Q: The target is an ArnR1-like winged helix-turn-helix domain-containing protein.

Target sequence: MGLFTKEELQRYGEKFLCGLYGQTGGSLDHSANSMEIFFKTISTGAYERPSYGYEATQAILRELESKGFVQTWNLDQEVRITSSGLDKCREICR

Starting nanobody, numbered sequentially: QVQLQESGGGLVQAGGSLRLSCAASGNISSNDPMGWYRQAPGKEREFVAAIYYRGSTVYADSVKGRFTISRDNAKNTVYLQMNSLKPEDTAVYYCASFRDNYWGQGTQVTVSS

A model of the two together, with the target as the first chain:
């Protein structure tokens, strides 16, 4: 089992995707910084490990990529929403 | 094994500036990204800023536009320039090696009104 339970990955993935949508305005051509999205949308709380934000971002990106909602570049530093991700946002981001 | 040593903290008036430094030593092959967290008394540590080896940066919203992170890769040193300081910036600032999973010992920043 990875850093998150399946339920946590679902919830954090949705928060991340909505944050990405908000930051890029729904553009399919604009990238955002992945860790910036994580820290803005999910948590800045206590970290027992300095690597947590990096690891959490990686886990969330893998989940969203596996569902086809995002694409990543530059070793996961950059992320863009896909058309499928945008459709999902219309369903879940209010 | 990475060793991190912060410096540059201190007491400063609101509106003032400080520059923090973090020198990394030891096995540095996994020191990307590096950055800063902070912890105010009675609060949880929070992310401040990170910088990748190639220069890309990330900032918390609360410091964006006021703080600038930079690095000197030849010296394995990361800097945090803190401008327009506010009392709410008062905290112990910790340097972090994100992938190596190390904290520094922390340096105190106190911003008086």
């Amino acid at each position: 089992m990875g850093l998150f339970t399946k339920e946590e990955l679902q919830r954090y993935g949705e928060k991340f995707l909505c944050g990405l949508y908000g930051q890029t305005g729904g553009s399919l051509d604009h990238s955002a910084n992945s860790m910036e999205i994580f820290f803005k949308t999910i948590s800045t709380g206590a970290y027992e490990r300095p690597s947590y934000g990096y690891e959490a971002t990686q886990a969330i990106l893998r989940e969203l990529e596996s569902k086809g909602f995002v694409q990543t570049w530059n070793l996961d530093q950059e992320v863009r929403i896909t058309s499928s991700g945008l459709d999902k946002c219309r369903e879940i981001c209010r | 094994q990475v060793q991190l040593q912060e410096s540059g903290g201190g007491l400063v008036q609101a509106g003032g500036s400080l520059r923090l430094s973090c020198a990394a030593s030891g096995n540095i092959s996994s020191n990307d990204p590096m950055g800063w967290y902070r912890q105010a008394p009675g609060k949880e540590r929070e992310f401040v800023a990170a910088i990748y080896y190639r220069g890309s940066t990330v900032y918390a919203d609360s410091v964006k536009g006021r703080f600038t992170i930079s690095r000197d890769n030849a010296k394995n040193t990361v800097y945090l320039q803190m401008n327009s300081l506010k009392p709410e910036d008062t905290a112990v600032y910790y340097c972090a090696s994100f992938r190596d999973n190390y904290w520094g010992q922390g340096t105190q920043v106190t911003v008086s009104s």

A: All structures and binding effects here are computed estimates that no experiment has tested.

Q: What does S to V at binder position 56, in CDR2, do?

A: It is predicted to be tolerated, with no real change. Neither version settles into a reliable placement on the target, so there are no contacts to interpret. The parent sequence stays.

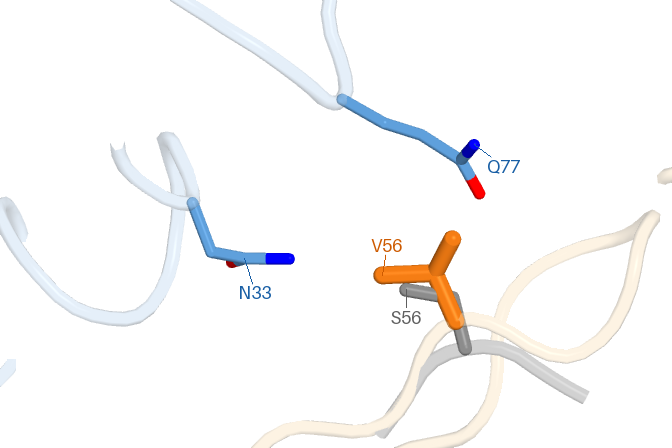
S to V at position 56 near target N33 and Q77, with the old side chain gray, the new one orange and target residues blue. The close-ups each come from a single predicted structure, whose polar contacts are dashed; a bond that most other predictions lack is treated as absent in the text.

Q: What about F to L at position 98 with N to S at position 101, both in CDR3?

A: The pair is predicted to be advantageous and enters the parent sequence. A credible complex emerges: binder S101 rests against target P50 and S51, hydrogen bonding to S51, including its backbone. Binder L98 grazes target M35, P50, S51 and Y54. Smaller side chains may fit here more easily, but neither replacement can take sole credit.

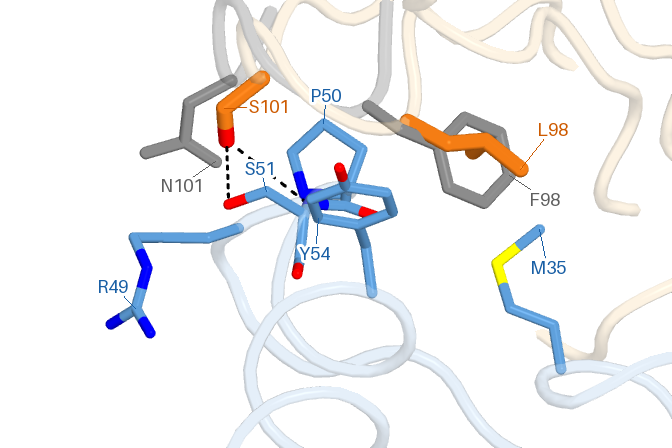
F to L at position 98 and N to S at position 101, with target M35, R49, P50, S51 and Y54.

Q: And N to R at position 31, in CDR1, with L to F at position 98?

A: These are predicted to be severely damaging and are dropped. Binder N31 lies against target L75, but the variant cannot be placed reliably. A long, charged arginine may suit that leucine poorly, though the phenylalanine could also contribute.

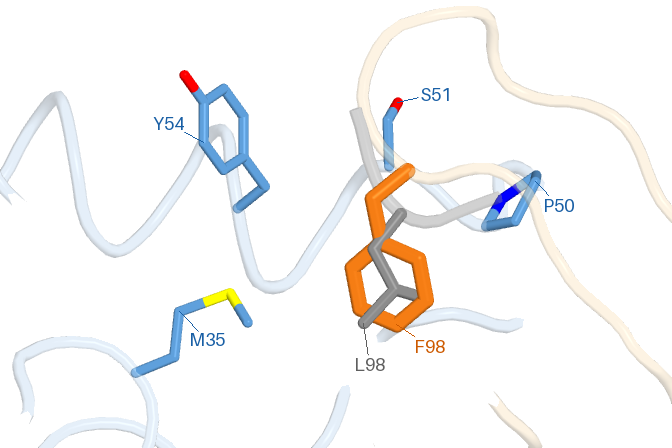
L to F at position 98, with target M35, P50, S51 and Y54.

Q: How do P to R at position 33 and S to T at position 97 fare?

A: Heavy damage is predicted, so the parent sequence stands. Binder P33 touches target M35 and Y54, while binder S97 brushes target P50. The variant has no dependable binding mode, perhaps because arginine displaces a compact, nonpolar ring, although the two effects are inseparable.

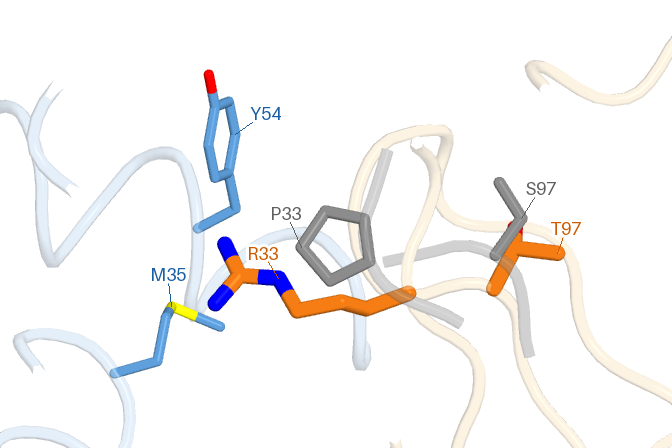
P to R at position 33 and S to T at position 97, with target M35 and Y54.

Q: What follows from Y to F at position 52 with S to E at position 97?

A: This combination is predicted to be strongly advantageous, and both are carried forward. The binder shifts. Its Y52 touched target M35 and Q77, whereas F52 nestles against N33, M35, E36 and F39. Binder Y53 gains hydrogen bonds to target N74 and E78 and contact with Q77. Position 97 still only skims target P50.

Binder P33 leaves target Y54, and binder D61 and K64 lose salt bridges to target K40 and E36, respectively. Removing the hydroxyl may favor the nonpolar surface of target M35 and F39, but that replacement is not isolated.

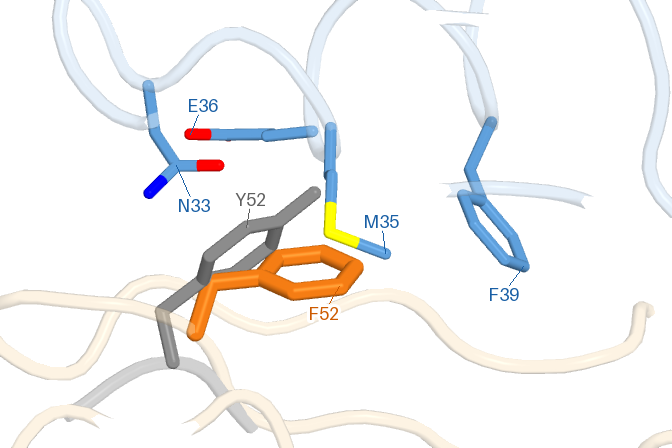
Y to F at position 52, with the old binder overlaid on the new pose beside target N33, M35, E36 and F39.

Q: What does S to V at position 56 do in this background?

A: Now it is predicted to be advantageous, and it joins the parent sequence. The serine's hydrogen bond to target E36 gives way to valine lying against N33 and E36, while binder V58 loses touch with target F39. An exposed hydrogen bond competes with water, so close packing may be worth more. Unlike in the first round, there is a defined interface to improve.

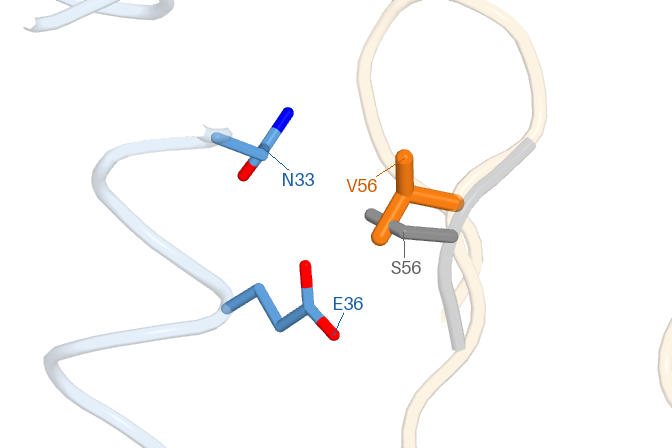
S to V at position 56, with target N33 and E36.

Q: Suppose E to S at position 97 comes with L to F at position 98?

A: Together they are predicted to be tolerated, leaving the parent sequence unchanged. Position 97 remains marginal to target P50. Binder F98 trades leucine's contact with P50 for target M35 and F39, and binder R45 reaches target A46. One nonpolar contact seems to substitute for another, and glutamate appears dispensable in this pairing.

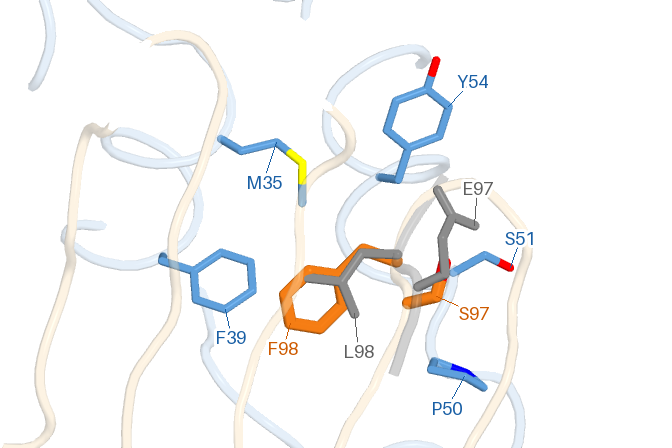
E to S at position 97 and L to F at position 98, with target M35, F39, P50, S51 and Y54.

Q: What of F to M at position 52 and V to W at position 56?

A: The prediction is that they are very damaging, and neither is kept. Binder M52 retains target N33 and M35 but loses E36 and F39. Binder W56 also leaves E36, spreading over target S31, A32, N33 and E78. Despite gains at target Q77 and by binder V58, binder F47, Y53 and W103 lose contacts with target T44, E78 and E48, respectively. The bulky indole may disturb the wider fit, or methionine may fill its site poorly.

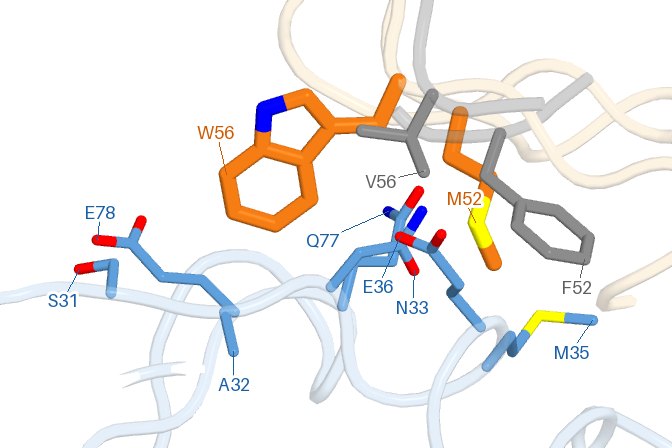
F to M at position 52 and V to W at position 56, with target S31, A32, N33, M35, E36, Q77 and E78.

Q: And F to N at position 52 with V to Q at position 58?

A: They are predicted to be highly damaging and are set aside. No trustworthy complex remains. Binder F52 covered target M35 and F39, and binder V58 leaned on target E36 and K40. Polar amides are costly to strip of water, which may make them poor substitutes.

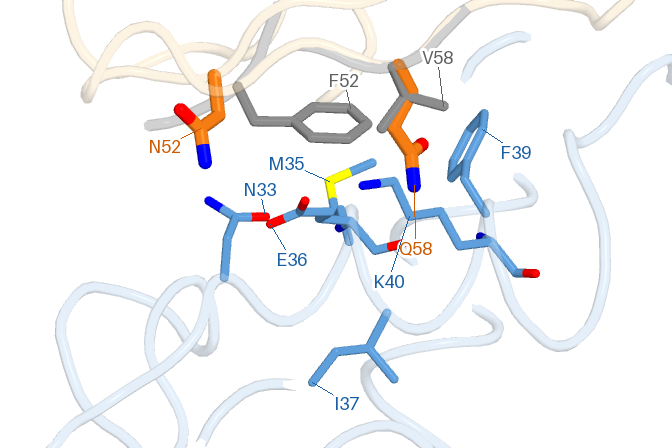
F to N at position 52 and V to Q at position 58, overlaid on the earlier pose with target N33, M35, E36, I37, F39 and K40.

Q: What happens with Y to K at position 53 and L to V at position 98?

A: A sharply damaging effect is predicted, and the parent sequence holds. The binder's placement becomes uncertain. Its Y53 hydrogen bonded to target N74 and lay against N74, Q77 and E78; lysine lacks that flat ring, and valine may fall short of target P50. Either could matter.

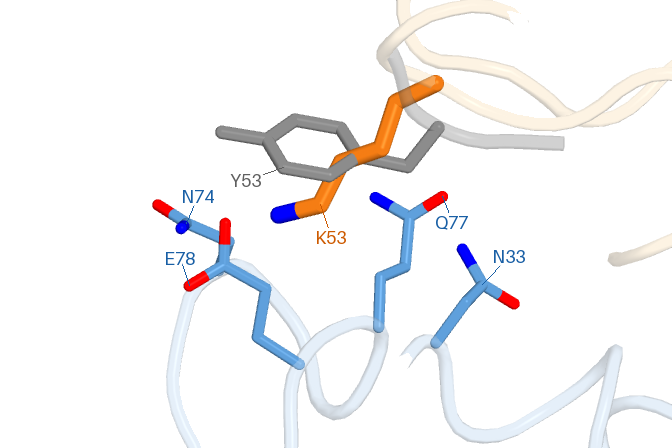
Y to K at position 53, overlaid on the earlier pose with target N33, N74, Q77 and E78.

Q: How about P to S at position 33 with S to N at position 101?

A: These replacements are predicted to be damaging and are not adopted. Binder S33 gives up proline's contact with target M35 and just grazes Q77. Binder N101 preserves the hydrogen bonds to target S51 and also touches P50. Binder F47, F52 and W103 lose contacts with target T44, N33 and E48, respectively. Losing proline's rigidity and packing is a plausible cause, though unproven.

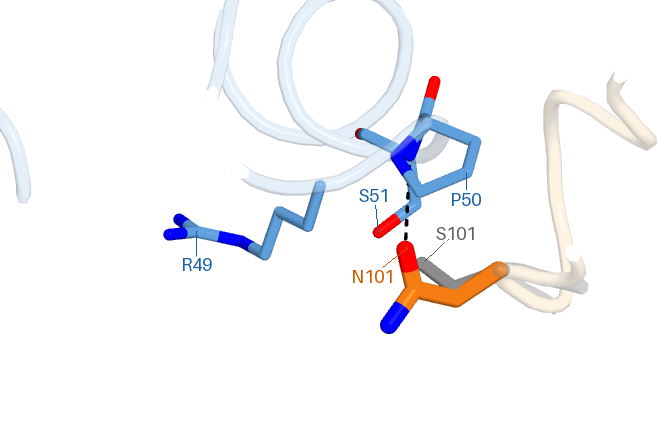
S to N at position 101, with target R49, P50 and S51.

Q: What about F to L at position 52 alone?

A: Leucine is predicted to be tolerated, but does not displace the parent sequence. It keeps phenylalanine's contacts with target N33, M35, E36 and F39. Binder Y37, Y53 and V58 gain contacts with target Y47, N33 and F39, respectively, while binder W103 loses its hydrogen bond to target E48. Nonpolar shape apparently matters more here than aromaticity.

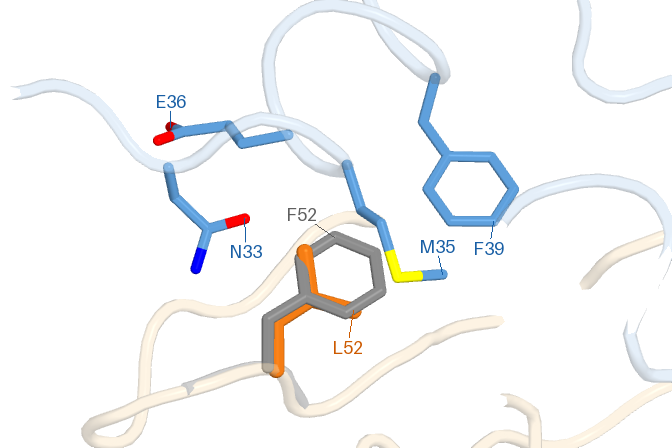
F to L at position 52, with target N33, M35, E36 and F39.

Q: And L to I at position 98?

A: This replacement is predicted to be severely damaging and is discarded. Leucine sits against target P50, whereas isoleucine only skirts M35, P50, S51 and Y54, although binder V58 gains target F39. The residues are isomers, so branching next to the backbone may spoil the fit.

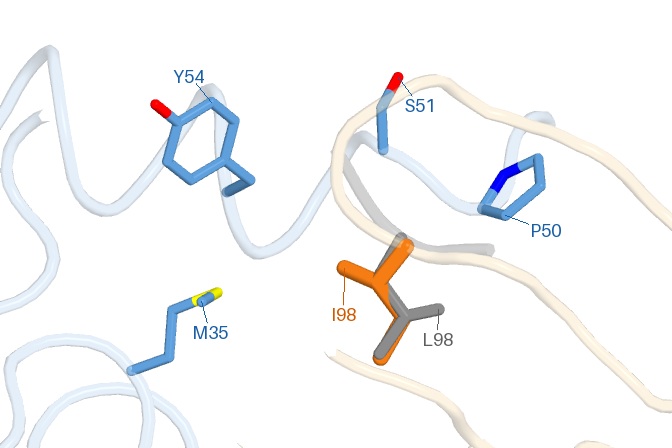
L to I at position 98, with target M35, P50, S51 and Y54.

Q: What does V to L at position 58 bring?

A: It is predicted to be tolerated, without a gain, so valine stays. Leucine keeps target K40 and exchanges E36 for F39, apparently an even trade.

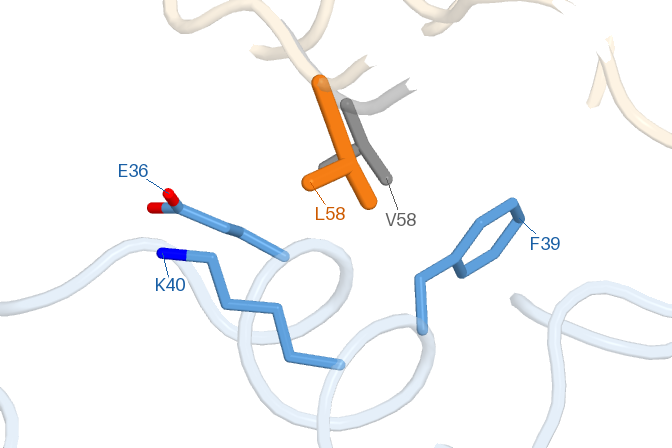
V to L at position 58, with target E36, F39 and K40.

Q: How do Y to L at position 53 and A to I at position 96 fare?

A: The pair is predicted to be very damaging and is left behind. The model no longer settles on an interface. Leucine cannot make tyrosine's hydrogen bond to target N74, and isoleucine adds bulk where binder A96 only brushed target P50. Their contributions cannot be separated.

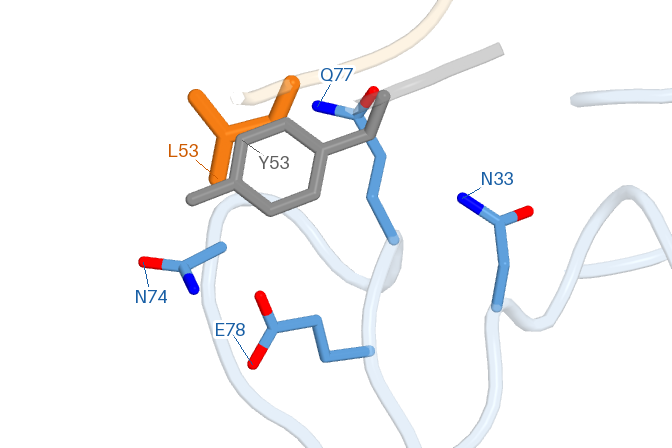
Y to L at position 53, with target N33, N74, Q77 and E78.

Q: What about P to V at position 33 with L to W at position 98?

A: Again the prediction is strongly damaging, and the parent sequence remains. Binder P33 met target M35 and binder L98 met target P50, but the variant's position is unresolved. Tryptophan may be too large, or the loop may need proline's constraint.

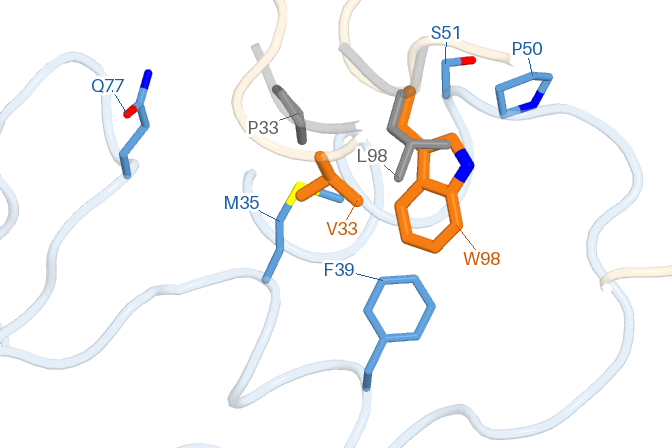
P to V at position 33 and L to W at position 98, with target M35, F39, P50, S51 and Q77.

Q: And Y to Q at position 53 with R to A at position 99?

A: These are predicted to be highly damaging and are not retained. No convincing complex forms. Glutamine can hydrogen bond but lacks tyrosine's broad face for target N74, Q77 and E78, while alanine removes the long side chain that lay against target Y54. Either loss could be responsible.

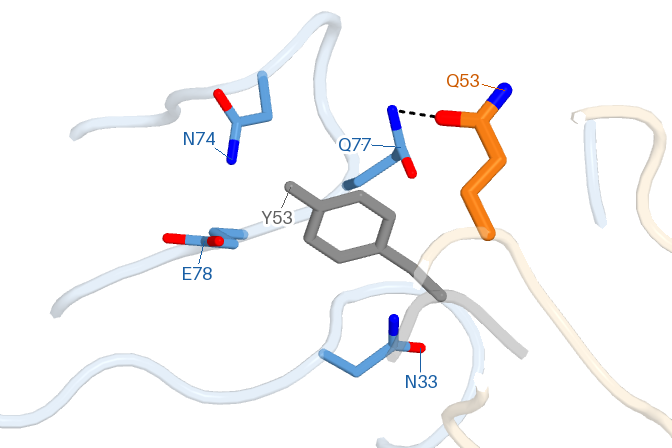
Y to Q at position 53, with target N33, N74, Q77 and E78.

Q: What does E to I at position 97 do?

A: It is predicted to be damaging, so glutamate stays. Both residues hardly reach target P50, but their neighbors change. Binder L98 loses P50 and binder S101 loses its hydrogen bonds to target S51, even as binder D100 bonds to S51 and binder W103 meets target R49. The effect seems indirect, through the shape of CDR3.

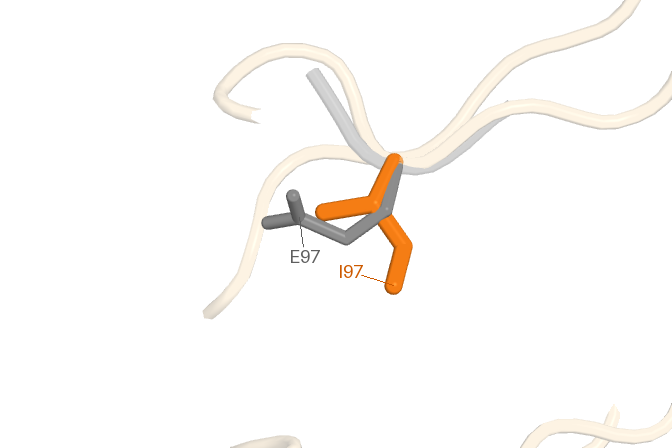
E to I at position 97, with no target residue close enough to be drawn.

Q: Which design comes out best overall?

A: The parent sequence from round six, predicted to be far better than the start. It carries F52, V56, E97, L98 and S101.

Final sequence: QVQLQESGGGLVQAGGSLRLSCAASGNISSNDPMGWYRQAPGKEREFVAAIFYRGVTVYADSVKGRFTISRDNAKNTVYLQMNSLKPEDTAVYYCAELRDSYWGQGTQVTVSS

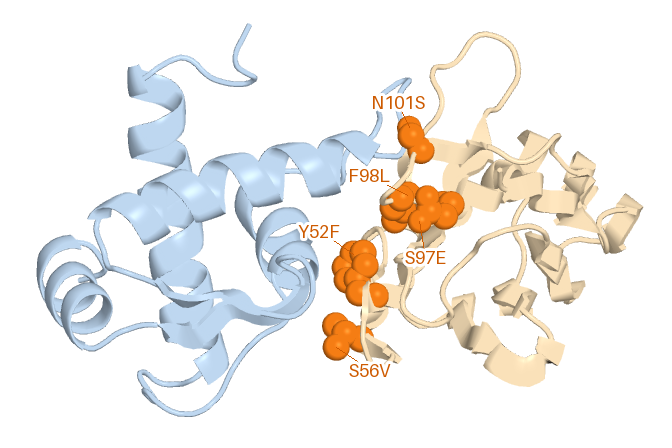
The final complex, with the target pale blue, the binder pale orange and side chains that differ from the start as orange spheres.

Q: What does this target want from a binder?

A: The predictions favor phenylalanine or leucine at binder position 52 against target M35 and F39, supported by valine at 56 and valine or leucine at 58. They favor keeping binder P33 against target M35 and binder Y53 against target N74, Q77 and E78, although neither is replaced alone.

In CDR3, the modeled interface rests on leucine at 98 against target P50, arginine at 99 against Y54, and a small polar residue at 101 bonding to S51. Phenylalanine also serves at 98 alongside serine at 97. From the framework, binder Y37 and W103 hydrogen bond to the target's loop backbone, and binder F47 covers target F39 and T44.

The predictions argue against isoleucine at 97 or 98 and, less certainly because they come in pairs, against polar amides at 52 and 58 or tryptophan at 56 and 98.